# Substitutions in a minibinder against a Halomonas DUF1653 protein

The target is a DUF1653 domain-containing protein from Halomonas.

Target sequence: MSNATVCDKHAESPSIIYGECVGCEIDELQQVYRLARDFVQAKGRYHSQHAMCDLLEHFGKPCVRPDKQGDKPHHESDLPKIWELYRHKNGTLYRVALVANQNSNRPEYPVIVNYTDDDGNTWAKTLGKFLSKMTRVGDGIW

Starting binder sequence: NDEFADLLGFDVDVDNMTLEELTIVFIRFVYYYRYENGDPDDSDEIAEKILPIFLRFLMKKRQ

Predicted structure:
């Protein structure tokens, strides 16, 4: 079955034909490789998170990007960081999975902490509510 | 043997995974290696070891 290789135009001026042609498949793979390369080559958590989000968004997956001002917190005590371990007042351990709106000072965009328990469930709280219930117990990248 | 298996301790079933699934495994693996080992200075080593393996997987998914 021919995959409708209609992309002789793809080499010069790819118009609207997509999907089954070999050139279109190669372009997608090259794009994914480029995004993966950028992710691997990113230095530090800020740039790694941006590159990861570029790759996830290529596949339509949501991703929390760091704020463009968001080299904060420099001192680690201001915001939970991805992969940090926290203990709820009830004793349960949770790991930070994502932080949305990390440096927002806008009330309509509160900082949201997404976290995961050891059963694989994912939860979310505003930053203030998260910190009222949780105590950091590890800086571990697990 | 599979290079991911050498690094992760288990095999990756490339032939039965979509491009998206492979990419998600790759993302999780890079984060595991870079951040769970607690050695962020290995970022260049990760690029040198993992990216060629991922490229090989992408070439296998070419259709």
């Amino acid at each position: 079955m021919s995959n409708a290789t209609v992309c002789d135009k793809h080499a010069e001026s790819p118009s609207i034909i997509y999907g089954e042609c070999v050139g279109c498949e190669i372009d997608e793979l090259q794009q994914v490789y480029r995004l993966a390369r950028d992710f691997v080559q990113a230095k530090g958590r800020y740039h790694s998170q941006h590159a990861m989000c570029d790759l996830l968004e290529h596949f339509g997956k949501p991703c929390v990007r760091p704020d463009k001002q968001g080299d904060k917190p420099h001192h680690e005590s201001d915001l939970p960081k991805i992969w940090e371990l926290y203990r709820h007042k009830n004793g349960t351990l949770y790991r930070v999975a994502l932080v949305a709106n990390q440096n927002s000072n806008r009330p309509e965009y509160p900082v949201i902490v997404n976290y995961t328990d050891d059963d694989g469930n994912t939860w979310a709280k505003t930053l203030g509510k998260f910190l009222s219930k949780m105590t950091r117990v590890g800086d571990g990248i697990w | 043997n599979d290079e991911f298996a050498d690094l992760l301790g288990f095999d990756v079933d490339v032939d039965n995974m979509t491009l998206e699934e492979l990419t998600i495994v790759f993302i999780r693996f890079v984060y595991y290696y870079r951040y769970e080992n607690g050695d962020p200075d290995d970022s260049d080593e990760i690029a040198e070891k993992i990216l060629p393996i991922f490229l090989r997987f992408l070439m296998k998914k070419r259709q």

Every structure here, and every gain, loss or neutral effect, is a computational estimate rather than a measurement.

Step 1. Problem: What does T18S do in a binder loop? Solution: It is predicted to be roughly neutral, so the starting design remains the parent, the best design so far. Neither threonine nor serine keeps contact with the target, although the pose shifts and binder A47 leaves target V40.

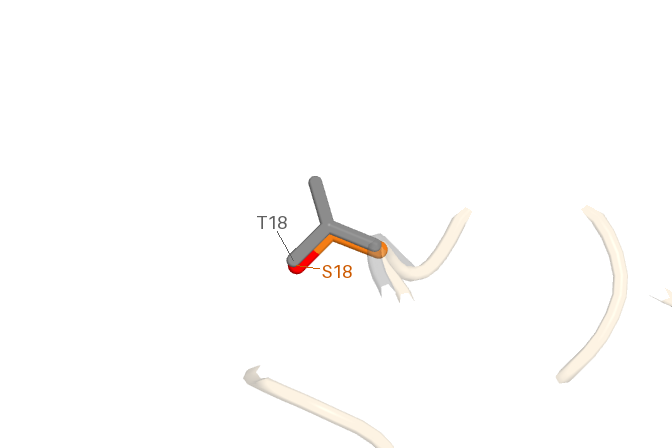
T18S, with the old side chain gray and the new one orange; target residues, blue in close-ups, are too distant to appear. Here and below, any dashes link polar atoms that lie close in one sampled model; the text follows the consensus of the predictions, so the two can differ.

Step 2. Problem: How does I24M in helix 2 fare? Solution: It brings a predicted gain and is carried forward. Isoleucine only grazes target K61, whereas methionine, in a shifted pose, lies against target L56, F59 and K61. Its longer, flexible chain probably reaches a hydrophobic patch that branched isoleucine cannot.

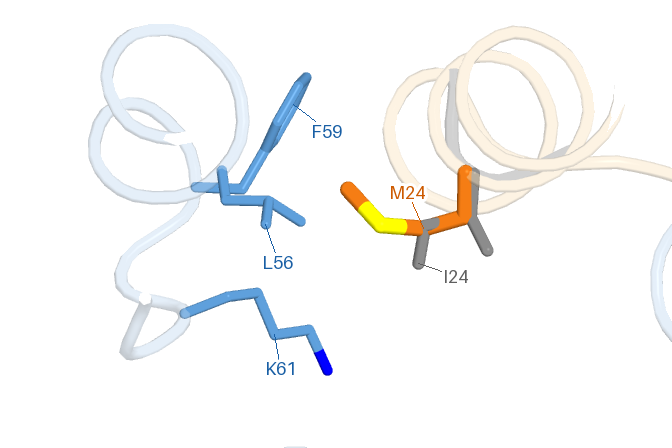
I24M beside target L56, F59 and K61.

Step 3. Problem: What happens with G9S in a loop, F26Y in helix 2, and L51F and L58Q in helix 3? Solution: They are predicted to destabilize the complex and are dropped. In the parent, F26 meets target A36, V40 and L55, L51 covers target Y33, A36, R37 and V40, and L58 touches target Y33. Added bulk or polarity may suit this largely nonpolar surface poorly, but the variant cannot be placed reliably, so its contacts are unknown.

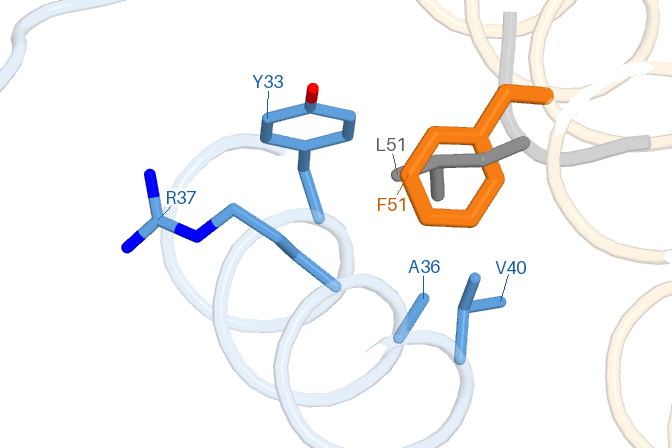
L51F laid onto the parent's pose, with target Y33, A36, R37 and V40.

Step 4. Problem: What follows from R34Y in helix 2 and L55I in helix 3? Solution: The result is a predicted loss, and the parent stays. Binder R34 donates hydrogen bonds to target S48 and the backbone of target F39 and V40, while tyrosine merely brushes target V40 and A42. Either residue at binder position 55 contacts target Y33, so the missing hydrogen bonds are the likelier cause.

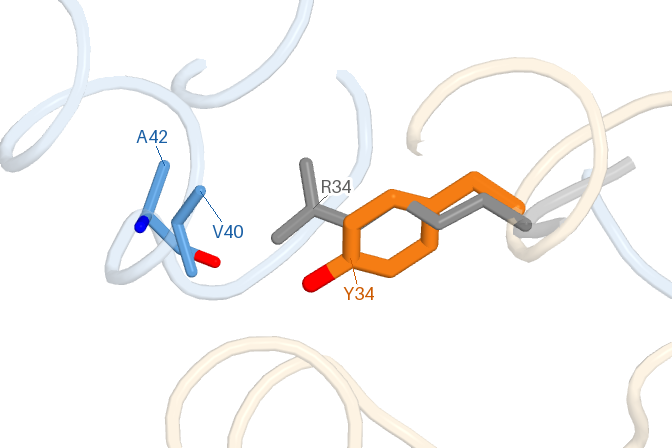
R34Y near target V40 and A42.

Step 5. Problem: How do R34K and Y35F affect helix 2? Solution: They are predicted to stabilize the complex, and both are kept. Lysine preserves arginine's hydrogen bonds and adds one to the backbone of target A42, its ammonium group apparently fitting the carbonyls at the end of a target helix. Where tyrosine skimmed target R45, phenylalanine rests against target F39, R45, S48 and Q49. Binder R62 also reaches target I26 as the pose shifts, and neither substitution can take sole credit.

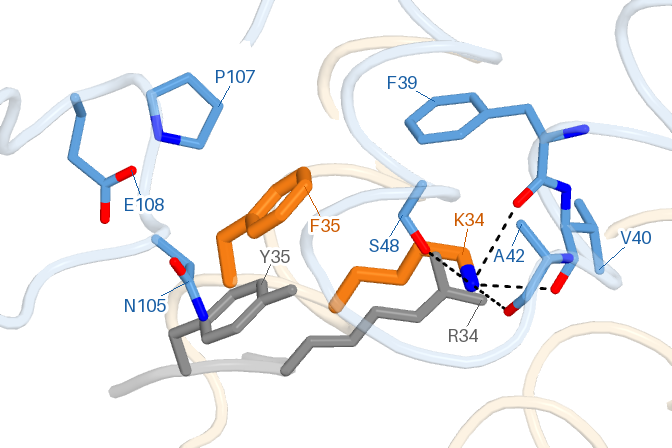
R34K and Y35F, with target residues including F39, V40, A42 and S48.

Step 6. Problem: What about K34H, F35L and E36K in helix 2, with D44L in helix 3? Solution: A large predicted loss rules them out. Histidine loses lysine's hydrogen bonds, binder L35 loses the ring's packing, and binder L44 cannot form aspartate's salt bridge with target K43. Binder position 36 has no lasting contact either way, so the other three probably matter more.

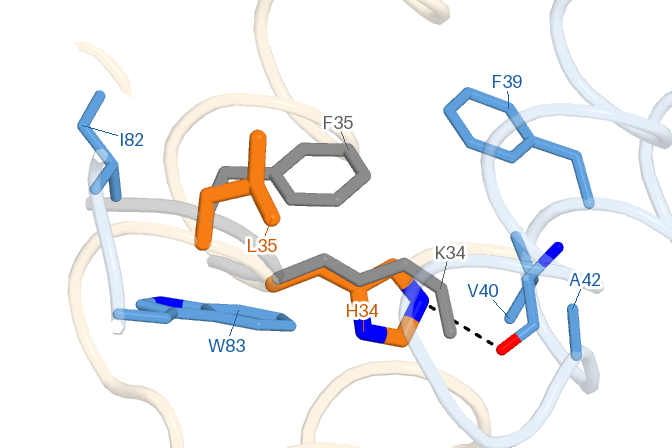
K34H and F35L, with target F39, V40, A42, I82 and W83.

Step 7. Problem: What comes of G38P in a loop, with L55K and R62L in helix 3? Solution: The trio yields a predicted gain and enters the parent. Binder K55 still leans on target Y33, while L62 keeps arginine's contact with target L29 but not target I26. Proline makes no steady contact but might stiffen the loop. The contacts alone do not explain the gain.

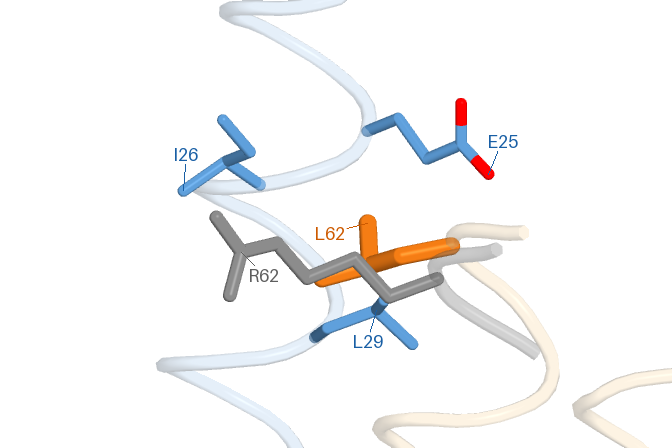
R62L beside target E25, I26 and L29.

Step 8. Problem: What do E3D in helix 1 and D41I in a loop do? Solution: Predicted stability hardly changes, and neither is retained. Neither position engages the target before or after. Elsewhere, binder K34 loses its packing against target S48, and binder L51 against target A36, at no evident cost.

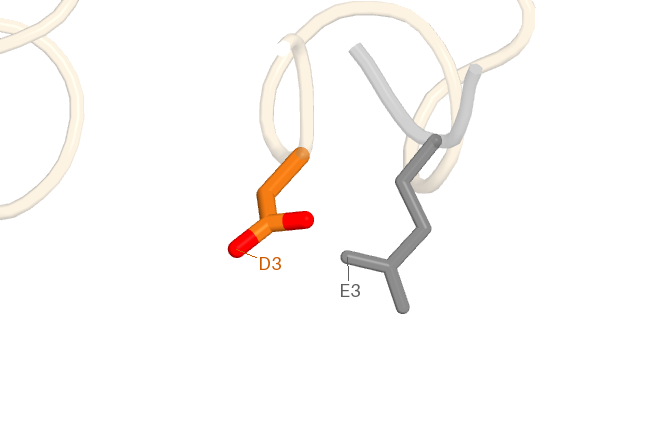
E3D, with no target residue close enough to draw.

Step 9. Problem: How does the complex respond to E20V in helix 2 and L58V in helix 3? Solution: It is predicted to be destabilized, so the parent stands. Binder V20 still touches target F59 but gives up glutamate's salt bridge with target K61. The shorter V58 keeps target L29 and loses target Y33. Lost charge pairing, reduced reach or both could be responsible.

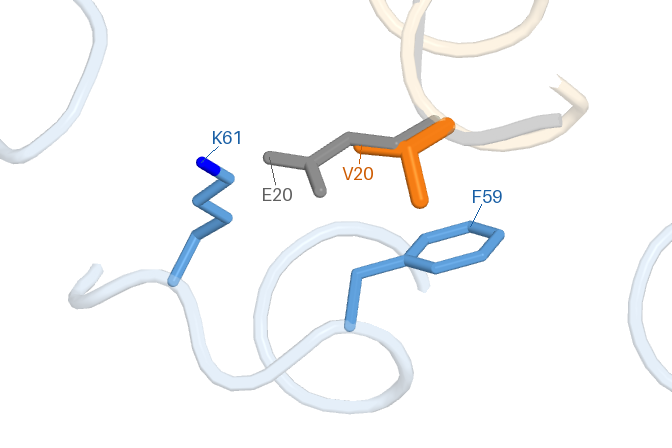
E20V beside target F59 and K61.

Step 10. Problem: What is the effect of E20H, I27K and Y31A in helix 2, with L51Y in helix 3? Solution: The predicted loss is large, and the set is discarded. The parent's I27 sits among target F39, M52, L55 and L56, and its Y31 also covers target M52. A charge in that greasy patch is plausibly costly, as is removing the ring or the binder's E20 salt bridge, but no trustworthy pose emerges to check this.

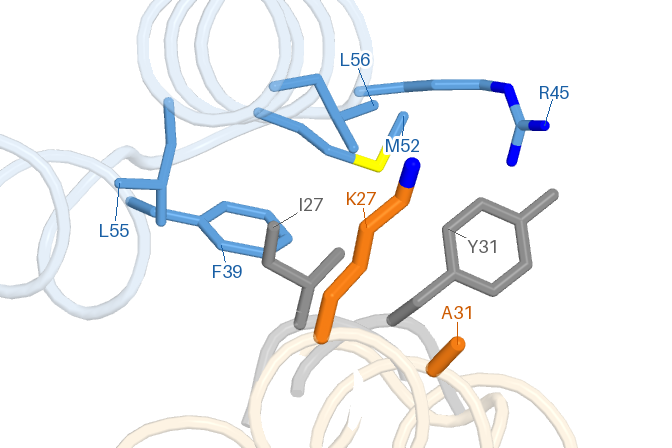
I27K and Y31A laid onto the parent's pose, with target F39, R45, M52, L55 and L56.

Step 11. Problem: Where do I27M and F35A in helix 2, plus F54Y and K55V in helix 3, lead? Solution: They give a predicted loss and are not kept. Binder M27 and V55 retain their predecessors' partners, but alanine gives up phenylalanine's contacts with target R45 and S48. Binder Y54 trades target V32 for Y33, and binder L51 slips off target Y33 and A36. These losses seem to outweigh new packing by binder Y31 and I50.

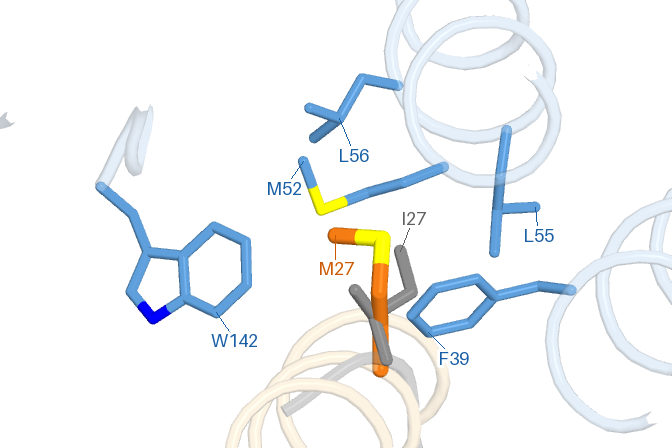
I27M among target F39, M52, L55, L56 and W142.

Step 12. Problem: What does A47Q do in helix 3? Solution: Its predicted effect is about neutral, so alanine stays. Alanine scarcely reaches target V40, whereas glutamine packs against it and hydrogen-bonds to its backbone. Binder L51 loses that same partner, however, which may cancel the benefit.

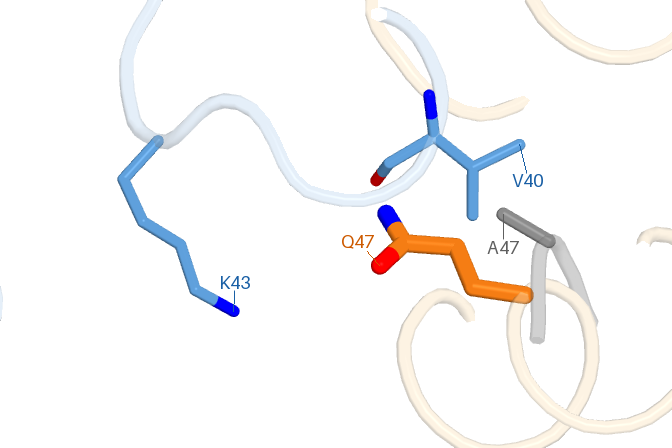
A47Q near target V40 and K43.

Step 13. Problem: How do N1S at the binder's amino terminus, A5K in helix 1, and S43A and P52A in helix 3 fare? Solution: A predicted gain makes this the new parent. None of these positions holds a target contact before or after, so direct contacts do not account for it. Alanine favors helices more than serine or proline does and may steady helix 3. The pose shifts, and binder E20 stops packing against target K61 while keeping the salt bridge.

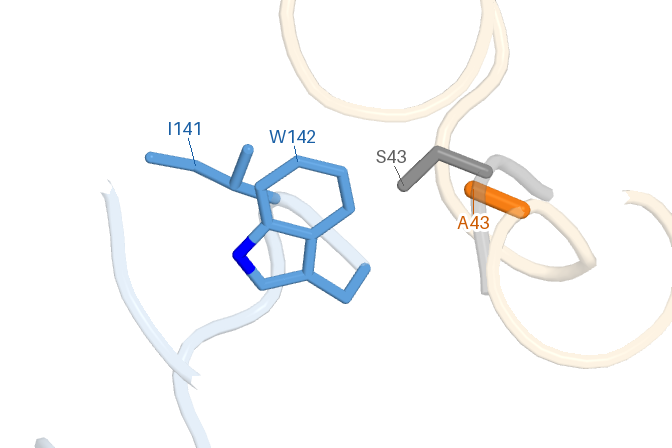
S43A, with target I141 and W142.

Step 14. Problem: What happens when K34V in helix 2 accompanies A43M, L51W and L62V in helix 3? Solution: The set is predicted to destabilize the complex greatly and is dropped. Binder V34 cannot make lysine's hydrogen bonds, and V62 only grazes target L29, where leucine contacted target I26 and L29. Binder W51 keeps leucine's partners and M43 has none, which points toward the two valines without isolating either.

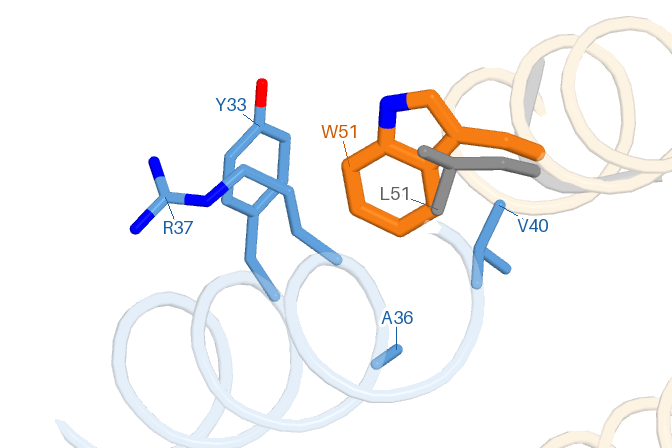
L51W against target Y33, A36, R37 and V40.

Step 15. Problem: What results from K34L in helix 2, with D44E and F54T in helix 3? Solution: There is a large predicted loss, leaving the parent in place. Binder E44 maintains the salt bridge with target K43. Leucine, though, forfeits lysine's hydrogen bonds, and the small threonine loses phenylalanine's hold on target V32 and A36. Both losses probably contribute.

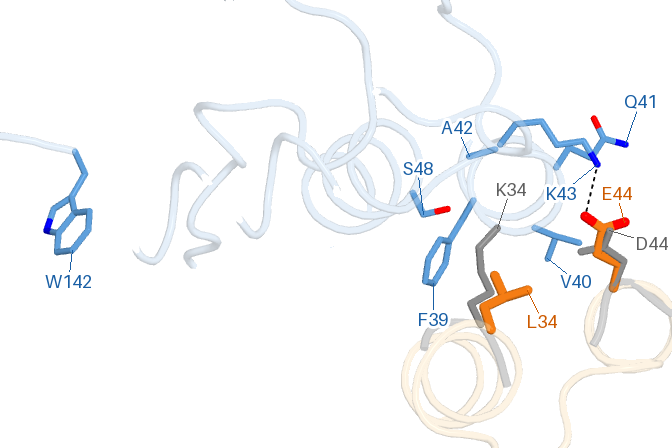
K34L and D44E, with target residues including F39, V40, K43 and S48.

Step 16. Problem: How does N37A in a binder loop fare? Solution: Essentially no change is predicted, and it is not adopted. The pose moves, but neither asparagine nor alanine has a lasting partner on the target.

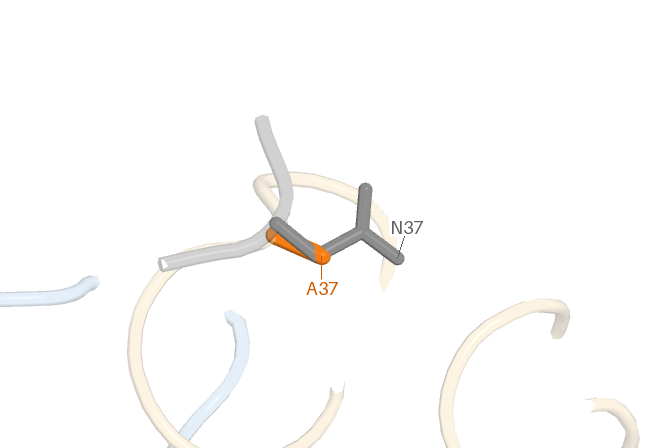
N37A, with no target residue near enough to show.

Step 17. Problem: What do E20R and K34M in helix 2 do alongside E48D and L58H in helix 3? Solution: They produce a large predicted loss and are set aside. Arginine puts a positive charge where glutamate paired with target K61, and methionine lacks lysine's hydrogen-bond donor. The parent's E48 and L58 rest on target V40 and Y33, respectively, and those contacts may suffer too. With no dependable pose for the variant, these explanations remain tentative.

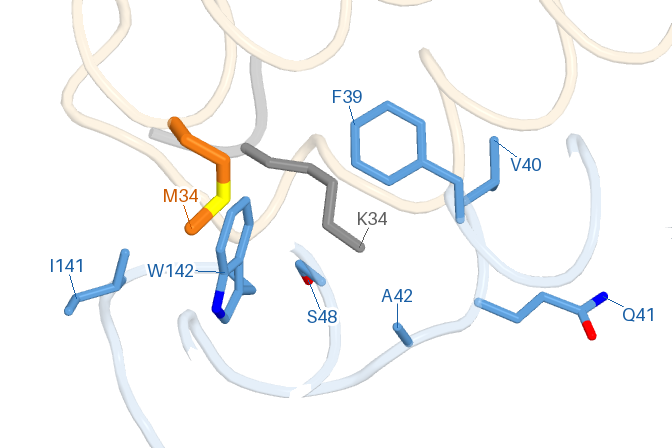
K34M laid onto the parent's pose, with target residues including F39, V40, A42 and S48.

The best design comes from step 13 and shows a large predicted gain over the start, with a confidently modelled interface. It carries N1S, A5K, I24M, R34K, Y35F, G38P, S43A, P52A, L55K and R62L.

Final binder sequence: SDEFKDLLGFDVDVDNMTLEELTMVFIRFVYYYKFENPDPDDADEIAEKILAIFKRFLMKKLQ

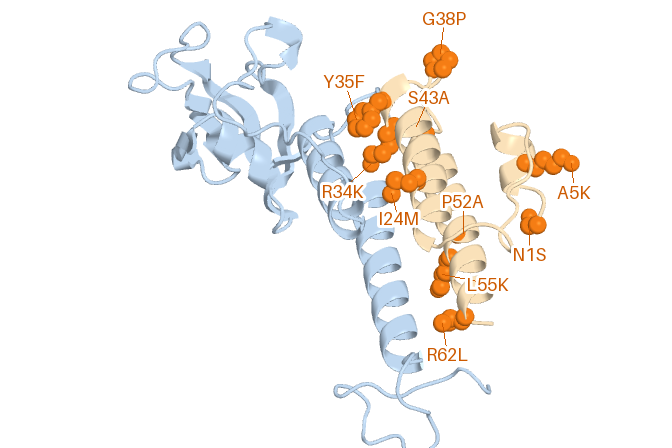
The final complex, with the target pale blue, the binder pale orange and side chains that differ from the start as orange spheres.

The predictions favor a broad hydrophobic face built from two binder helices. On helix 2, L19, T23, M24, F26, I27, V30 and Y31 cover the surface around target F39, M52, L55, L56 and F59, with methionine's reach useful at position 24. Binder F35 adds a ring against target R45 and S48. On helix 3, leucines at 51, 58 and 62 and phenylalanine at 54 follow the target helix from I26 to V40.

Around that face, the predictions favor lysine at binder position 34, bonding to the target's F39, V40 and A42 backbone and to its S48, and acidic residues at binder positions 20 and 44, opposite target K61 and K43. They argue against uncharged residues at binder position 34, smaller side chains at 35, aromatics at 51, a charge at 27, and shorter or more polar residues at 54 and 58. Each of these cautions rests on substitutions made in combination, so their individual costs remain uncertain.